The target is an XRE family transcriptional regulator from Eubacterium: MFYYNIKESGKRIKELRKAKGLTQEKLSEKIGISCQGLKMIECGINGARIDTFVYLAEVLDTTIDYLVLGRSCMVIDDE

The starting binder is a nanobody of 113 residues: QVQLQESGGGLVQAGGSLRLSCAASGNIYSILSMGWYRQAPGKEREFVAAIFRKGSTNYADSVKGRFTISRDNAKNTVYLQMNSLKPEDTAVYYCASIAELYWGQGTQVTVSS

Predicted complex (target, then binder):
Amino acid sequence: MFYYNIKESGKRIKELRKAKGLTQEKLSEKIGISCQGLKMIECGINGARIDTFVYLAEVLDTTIDYLVLGRSCMVIDDE
Amino acid sequence: QVQLQESGGGLVQAGGSLRLSCAASGNIYSILSMGWYRQAPGKEREFVAAIFRKGSTNYADSVKGRFTISRDNAKNTVYLQMNSLKPEDTAVYYCASIAELYWGQGTQVTVSS
């Protein structure tokens, strides 16, 4: 069952940011929030707003569905 | 759930090349972001390369220009082409689903001088 787990969502954001080679300062600048705000989101103290997830998905080259729920899309073309 | 299986490691002379493969299996779904990490004895696991949903890539500075990550979506397989190998590249190489941190079992790469 998928649900918004703010700690797991924050972990996904952190790991994708690191794999993109972005600092918290650079990512927060790109998505229009404070660096402290991003730190609180990544460590799972605060949830992110929906508009923040939109920017995060775009910058991190992923989907809102994945960031929020951990769901991956199927890429099987034989269906 | 996705299972990851690395292959392609081995012993190679400095200046040589290897191509690592990472096959995803199980209930097959798109893995949006995949990466390669490596761990040398006595060191922490370090980032090597990543490929993201739309095909953008990122590399550690130590491997830029020598390693290339690519993906075959039809086979759910990610590759790491490693050229101009150096003894410093010796490590166990792990394939990973980046955000979920699912890891394969690793494949040993040994580069002799």

Residues are numbered sequentially along each chain, not by an antibody scheme. All structures and binding outcomes here are computed, and none has been measured.

The site combines helical target residues, including R12, L16, A19, K20 and Y66, with the loop running from D61 to T63. The nanobody's second binding loop, CDR2, lies against that target loop and K20. CDR1 and CDR3 meet at target Y66, while framework residue F47 rests on target A19. Each round modifies the reference, meaning the best design so far.

Round 1 makes S56A in CDR2, where the serine hydrogen-bonds to target K20 and D61. The variant is a poorer predicted binder than the starting design. It cannot be placed reliably on the target, but alanine has no hydroxyl, so losing those bonds is the likely cost.

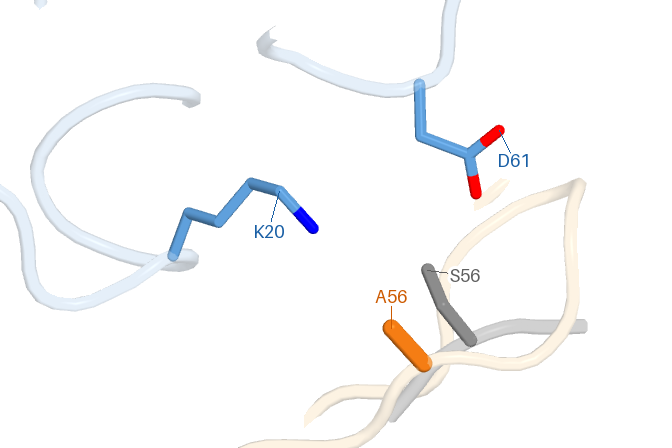
S56A beside target K20 and D61, with the old side chain gray, the new one orange and target residues blue. These views use one predicted model apiece and draw its polar contacts as dashes; the description keeps to bonds found in a majority of the models.

Round 2 combines S30P+R53K+S56N. Binder S30, in CDR1, grazes target S72; R53 lies along target D61 to T63, pairing backbones with D61; and S56 bonds to target K20 and D61. The result is a poorer predicted binder, with an uncertain pose. Asparagine may fit badly in the serine's space, though any of the three changes could be responsible.

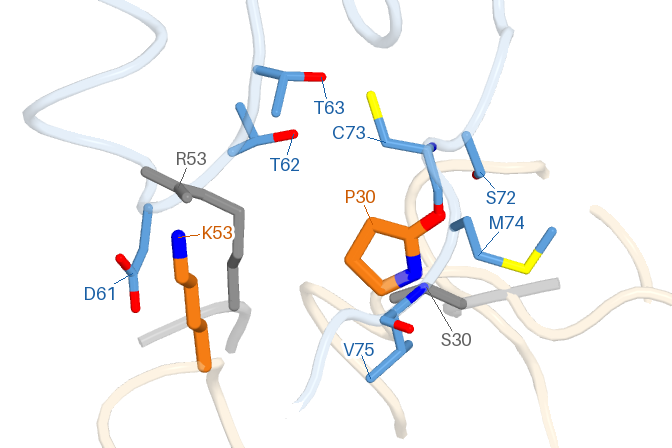
R53K and S30P with target D61 to T63 and S72 to V75.

Round 3 tries L32V+F52E+E100I. Binder L32 in CDR1 and E100 in CDR3 both touch target Y66, while F52 in CDR2 covers target L16, A19, K20 and D61. This is a poorer predicted binder, and no dependable pose emerges. Putting a charge on a partly nonpolar surface is one plausible cause.

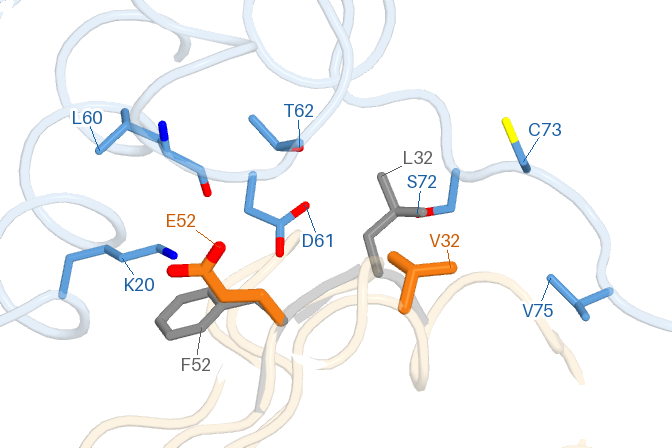
F52E and L32V overlaid on the reference pose, near target K20, D61 and S72.

Round 4 brings S30I+A99F+L101K. In CDR3, A99 nestles against target R12, L16 and Y66, and L101 brushes target E15; binder S30 only skims target S72. The combination gives a poorer predicted binder whose placement is unresolved. Phenylalanine may be too large for the alanine's space, but its effect is not isolated.

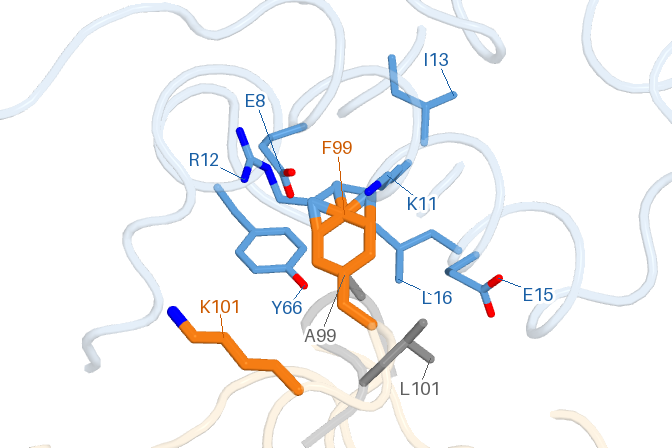
A99F and L101K among target R12, E15, L16 and Y66.

Round 5 takes F52E alone, replacing the ring that lies over target L16, A19, K20 and D61. That is enough to make a poorer predicted binder. With no trustworthy pose, the reason is an inference: glutamate gives up a broad nonpolar face and brings negative charge near target D61, apparently outweighing any attraction to K20.

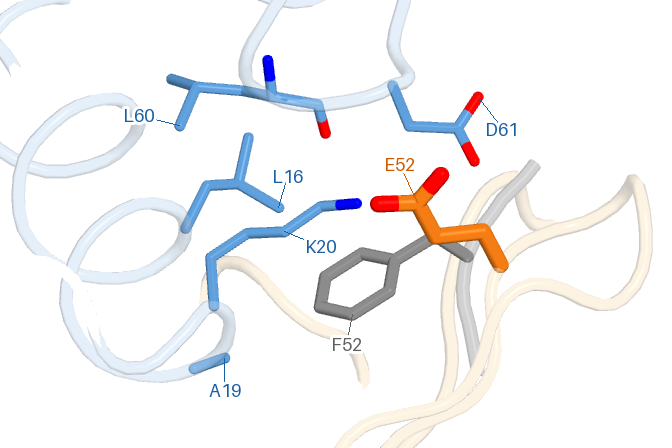
F52E overlaid on the reference pose, with target L16, A19, K20 and D61.

Round 6 changes CDR3 with S97R+I98L. The serine lightly contacts target Y66, and the isoleucine leans on target A19. A poorer predicted binder results, and its contacts cannot be assigned. Arginine's bulk and charge, or leucine's different branching, could disturb how the loop sits.

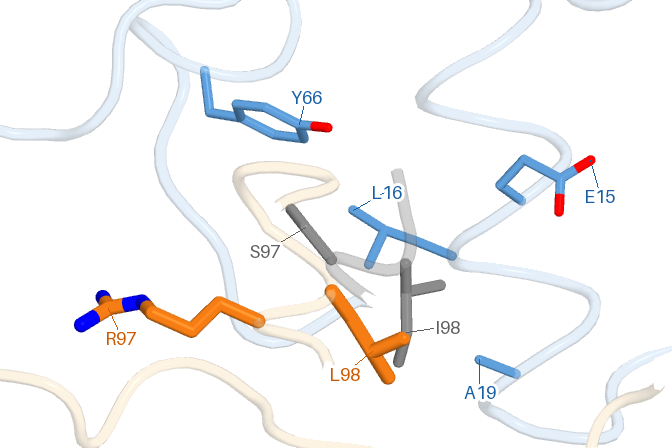
I98L and S97R near target E15, L16, A19 and Y66.

Round 7 tests A99Q, at the methyl group bordered by target R12, L16 and Y66. The variant is a poorer predicted binder and has no reliable pose. Together with round 4, this suggests limited room for a longer side chain, whether polar or aromatic.

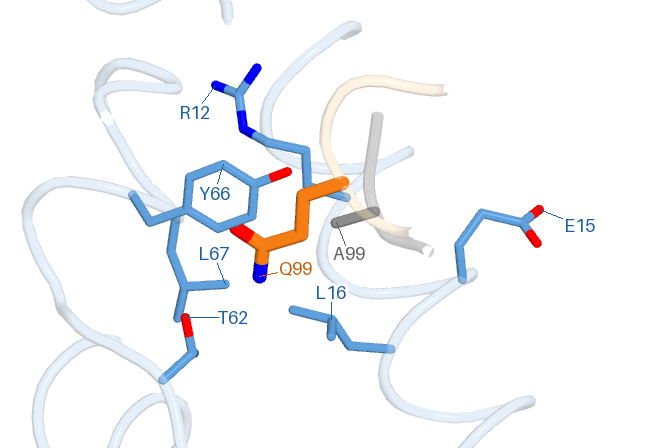
A99Q overlaid on the reference pose, among target R12, L16 and Y66.

Round 8 makes L32I+E100Y, changing binder residues that both rest against target Y66. It yields a poorer predicted binder, so the starting design remains the reference. The pose is too uncertain for contacts to explain why.

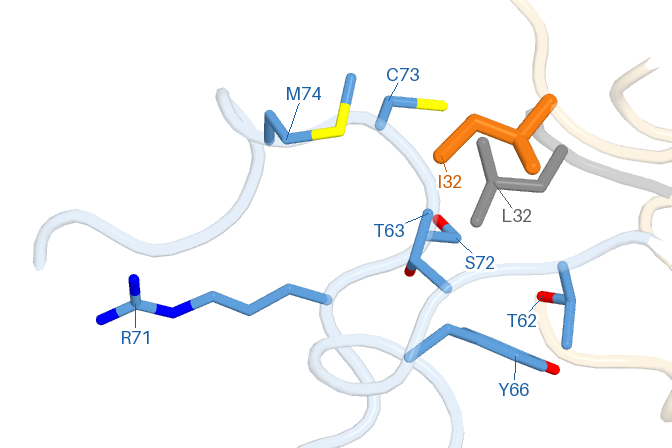
L32I beside target T63, Y66 and R71 to M74.

Round 9 pairs S97D+A99G. Binder S97 makes only glancing contact with target Y66, and A99 sits against target R12, L16 and Y66. This variant is a far better predicted binder and becomes the reference. Binder D97 hydrogen-bonds to target Y66 and forms a salt bridge with target R71, while the G99 backbone also bonds to Y66. Glycine's small size and flexibility may let CDR3 settle closer as aspartate supplies a polar partner, but the gain belongs to the pair.

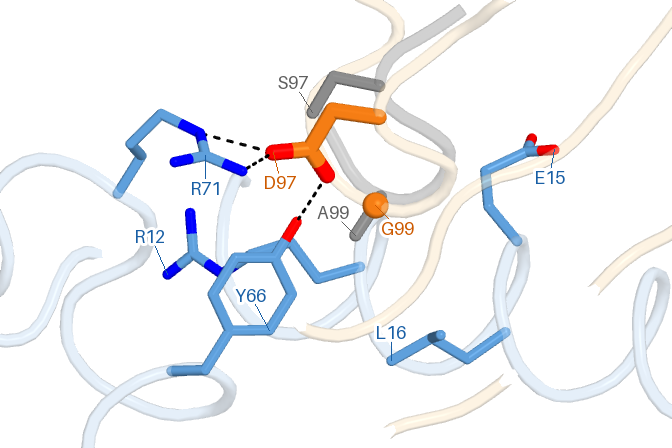
A99G and S97D with target R12, L16, Y66 and R71.

Round 10 introduces E100N. In the new reference, the glutamate lies against target R12, Y66 and R71, with a salt bridge to R12 and hydrogen bonds to Y66 and the R71 backbone. The substitution makes a better predicted binder and is carried forward. Binder N100 scarcely reaches target Y66, but in CDR1, I28 gains contact with target C73 and L32 with target S72. The local contacts do not explain the gain; perhaps a shorter, neutral residue lets the whole nanobody sit more favorably.

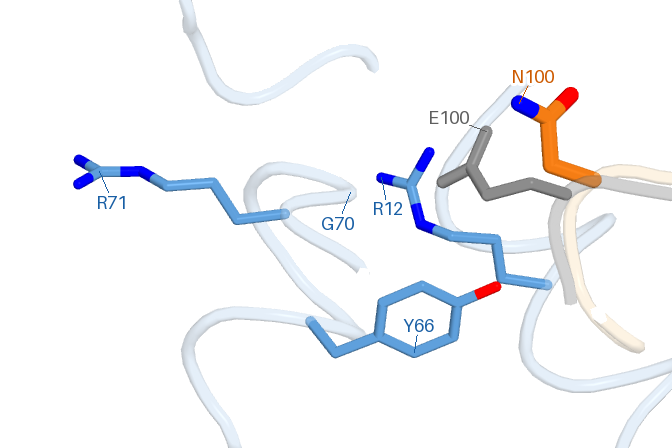
E100N near target R12, Y66, G70 and R71.

Round 11 applies F52L+G55N+D97I. Binder F52 spans target L16, A19, K20 and D61, G55 just reaches target D61, and D97 touches and hydrogen-bonds to target Y66. The outcome is a far poorer predicted binder with no settled pose. Isoleucine cannot make the aspartate's bond, and losing the aromatic ring or the flexible glycine in CDR2 may add to the cost.

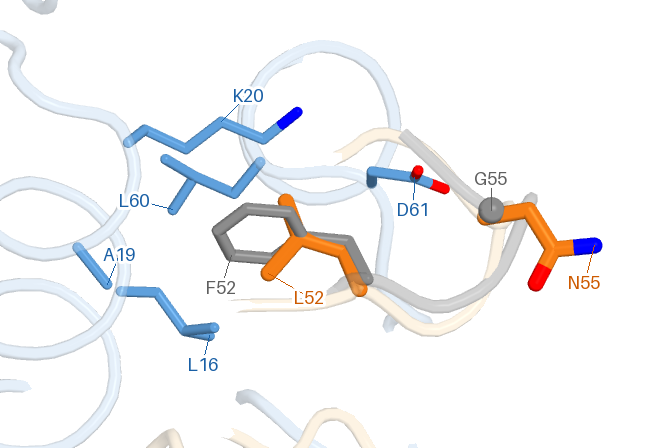
F52L and G55N overlaid on the reference pose, with target L16, A19, K20 and D61.

Round 12 tries I28T, at the CDR1 residue resting on target C73. It is a poorer predicted binder. The threonine only brushes target S72 and C73, and although binder N100 gains packing and hydrogen bonds with target Y66, these apparently do not make up for the lost nonpolar contact.

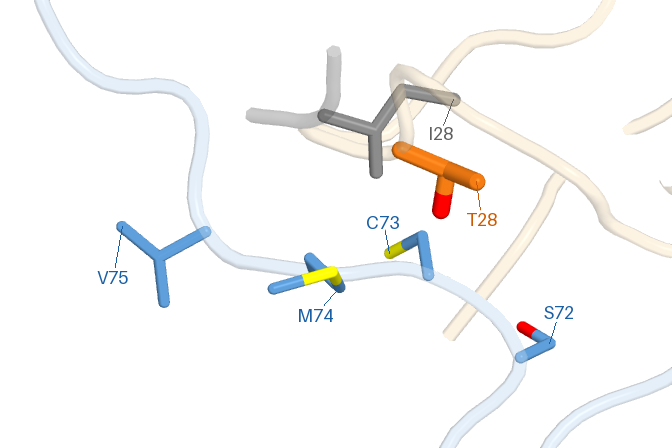
I28T beside target S72 to V75.

Round 13 makes D97T, replacing the carboxylate that hydrogen-bonds to target Y66. This single change gives a far poorer predicted binder. The threonine contacts target S72 instead, and the backbone of binder I98 picks up a bond to target Y66. Aspartate's charge or bonding geometry seems important here, which also fits round 11.

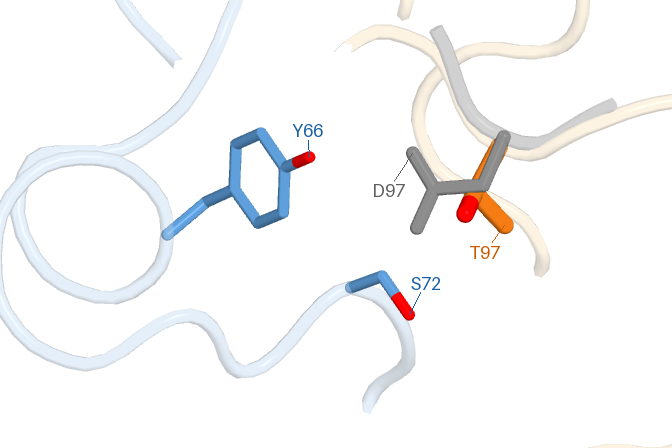
D97T with target Y66 and S72.

Round 14 combines I28T+S33P+R53L. Binder I28 touches target C73, and S33 in CDR1 grazes target L16 and D61. Binder R53 lies along target D61 to T63, bonding to the backbones of D61 and T62. The trio makes a better predicted binder and becomes the reference.

Binder P33 now presses against target L16 and Y66, T28 meets target M74, and L53 keeps the backbone pairing with target D61. Elsewhere, binder S30 gains contact with target S72, S56 adds a backbone bond with target D61, and N100 bonds to target R12, while F52 leaves target L16. Proline may fill a nonpolar gap and stiffen CDR1, though it is not tested alone. Since I28T was unfavorable by itself, its companions probably outweigh or alter its effect.

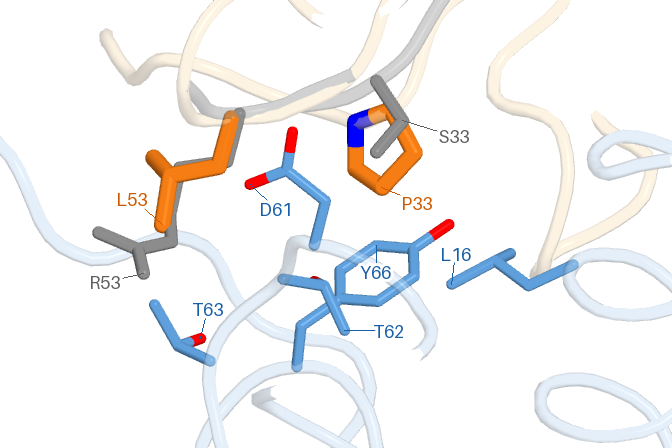
R53L and S33P with target L16, D61 to T63 and Y66.

Round 15 tests S30N+S56R. Binder S30 rests on target S72, and S56 hydrogen-bonds to target K20 and D61. The pair produces a poorer predicted binder. Both new residues make only marginal contact with those partners, although binder F52 regains target L16. As with alanine and asparagine at position 56, the likely problem is the loss of a small, well-placed hydroxyl.

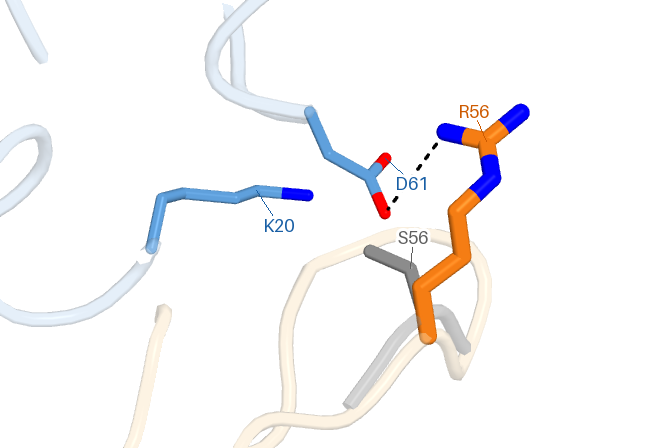
S56R beside target K20 and D61.

Round 16 makes L53F+D97S. The leucine contacts target D61 and T62, and the aspartate bonds to target Y66. This variant is a poorer predicted binder. Binder F53 keeps the backbone pairing with target D61 and touches T62, T63 and C73, while binder I31 and I98 gain backbone bonds to target C73 and Y66, respectively. However, binder positions 97 and 99 both lose their bonds to Y66. Given round 13, removing the aspartate is the likelier cause.

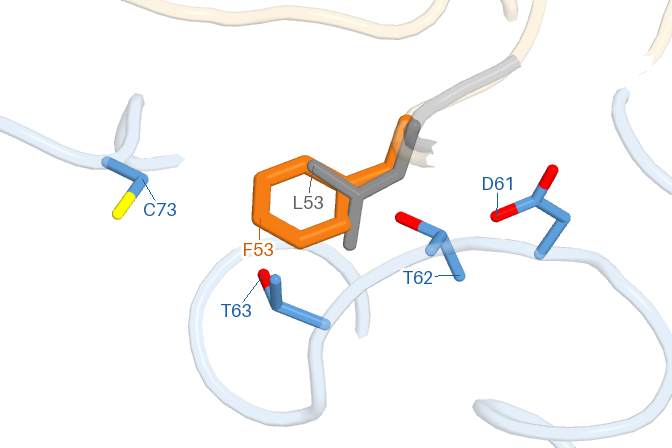
L53F near target D61, T62, T63 and C73.

Round 17 changes CDR1 with T28Y+Y29L. The threonine lies against target M74, and the tyrosine skims target C73 to I76. The variant is about as good a predicted binder as the reference, which stays in place. Binder Y28 contacts target C73, L29 grazes target M74, and D97 adds packing against target Y66. These changes may be offset as binder S30 parts from target S72 and N100 loses its bond to target R12.

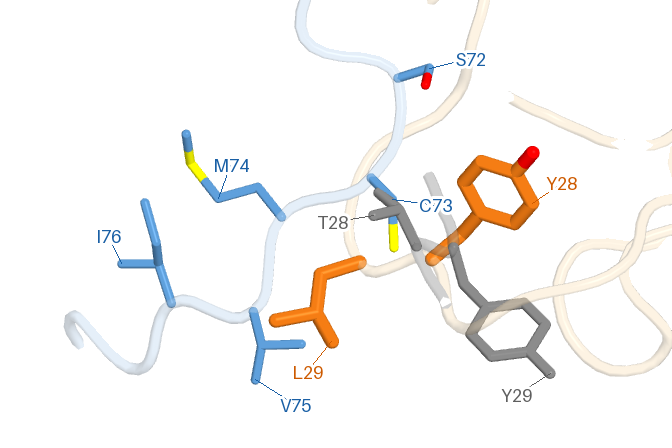
Y29L and T28Y beside target S72 to I76, with the reference binder overlaid on the new pose.

Round 18 tries G99D, at the glycine whose backbone bonds to target Y66. The result is a poorer predicted binder. The aspartate forms a salt bridge and a backbone hydrogen bond with target K11 and touches R12, and CDR2 contacts shift. Yet binder positions 97 and 99 no longer bond to target Y66, and F47 leaves target A19. The new salt bridge seems not to repay that disruption.

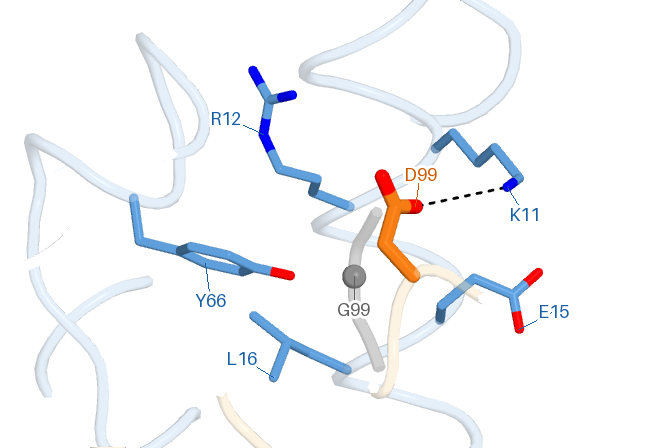
G99D among target K11, R12, E15, L16 and Y66.

The best design overall comes from round 14 and carries I28T+S33P+R53L+S97D+A99G+E100N. It is a far better predicted binder than the start, with a confidently modelled interface.

Its sequence is: QVQLQESGGGLVQAGGSLRLSCAASGNTYSILPMGWYRQAPGKEREFVAAIFLKGSTNYADSVKGRFTISRDNAKNTVYLQMNSLKPEDTAVYYCADIGNLYWGQGTQVTVSS

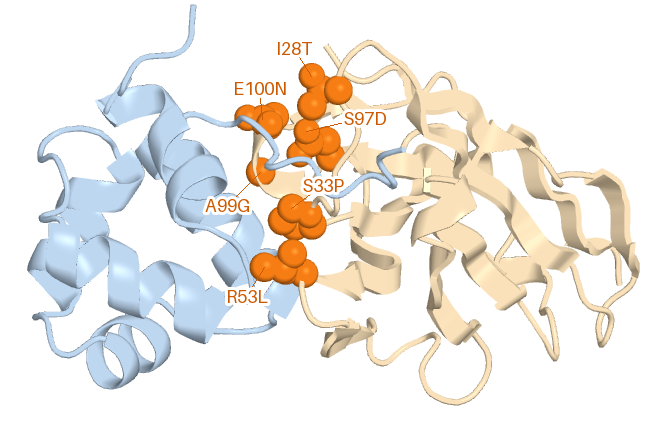
The final complex, with the target pale blue, the binder pale orange and side chains that differ from the start as orange spheres.

The predictions favor a binder that hydrogen-bonds to target Y66 through an aspartate at position 97 and the backbone of a glycine at 99. Every variant that replaces that aspartate, or puts something larger than alanine at 99, fares worse. At binder position 100, neutral asparagine is preferred to glutamate, and in the final model it bonds to target R12 and the G70 backbone.

Around target K20 and D61, the predictions favor serine's small hydroxyl at binder position 56 and phenylalanine's ring at 52. Binder position 53 pairs with target D61 through its backbone, a bond that survives with arginine, leucine or phenylalanine. Nonpolar binder residues L32, P33, F47 and I98 cover the patch formed by target L16, A19 and Y66, while positions 28 and 29 appear more open to variation, depending on their neighbors. The changes to avoid are an acid at binder position 52, loss of the hydroxyl at 56, bulk at 99, and new contacts gained at the expense of the bonds from 97 and 99 to target Y66.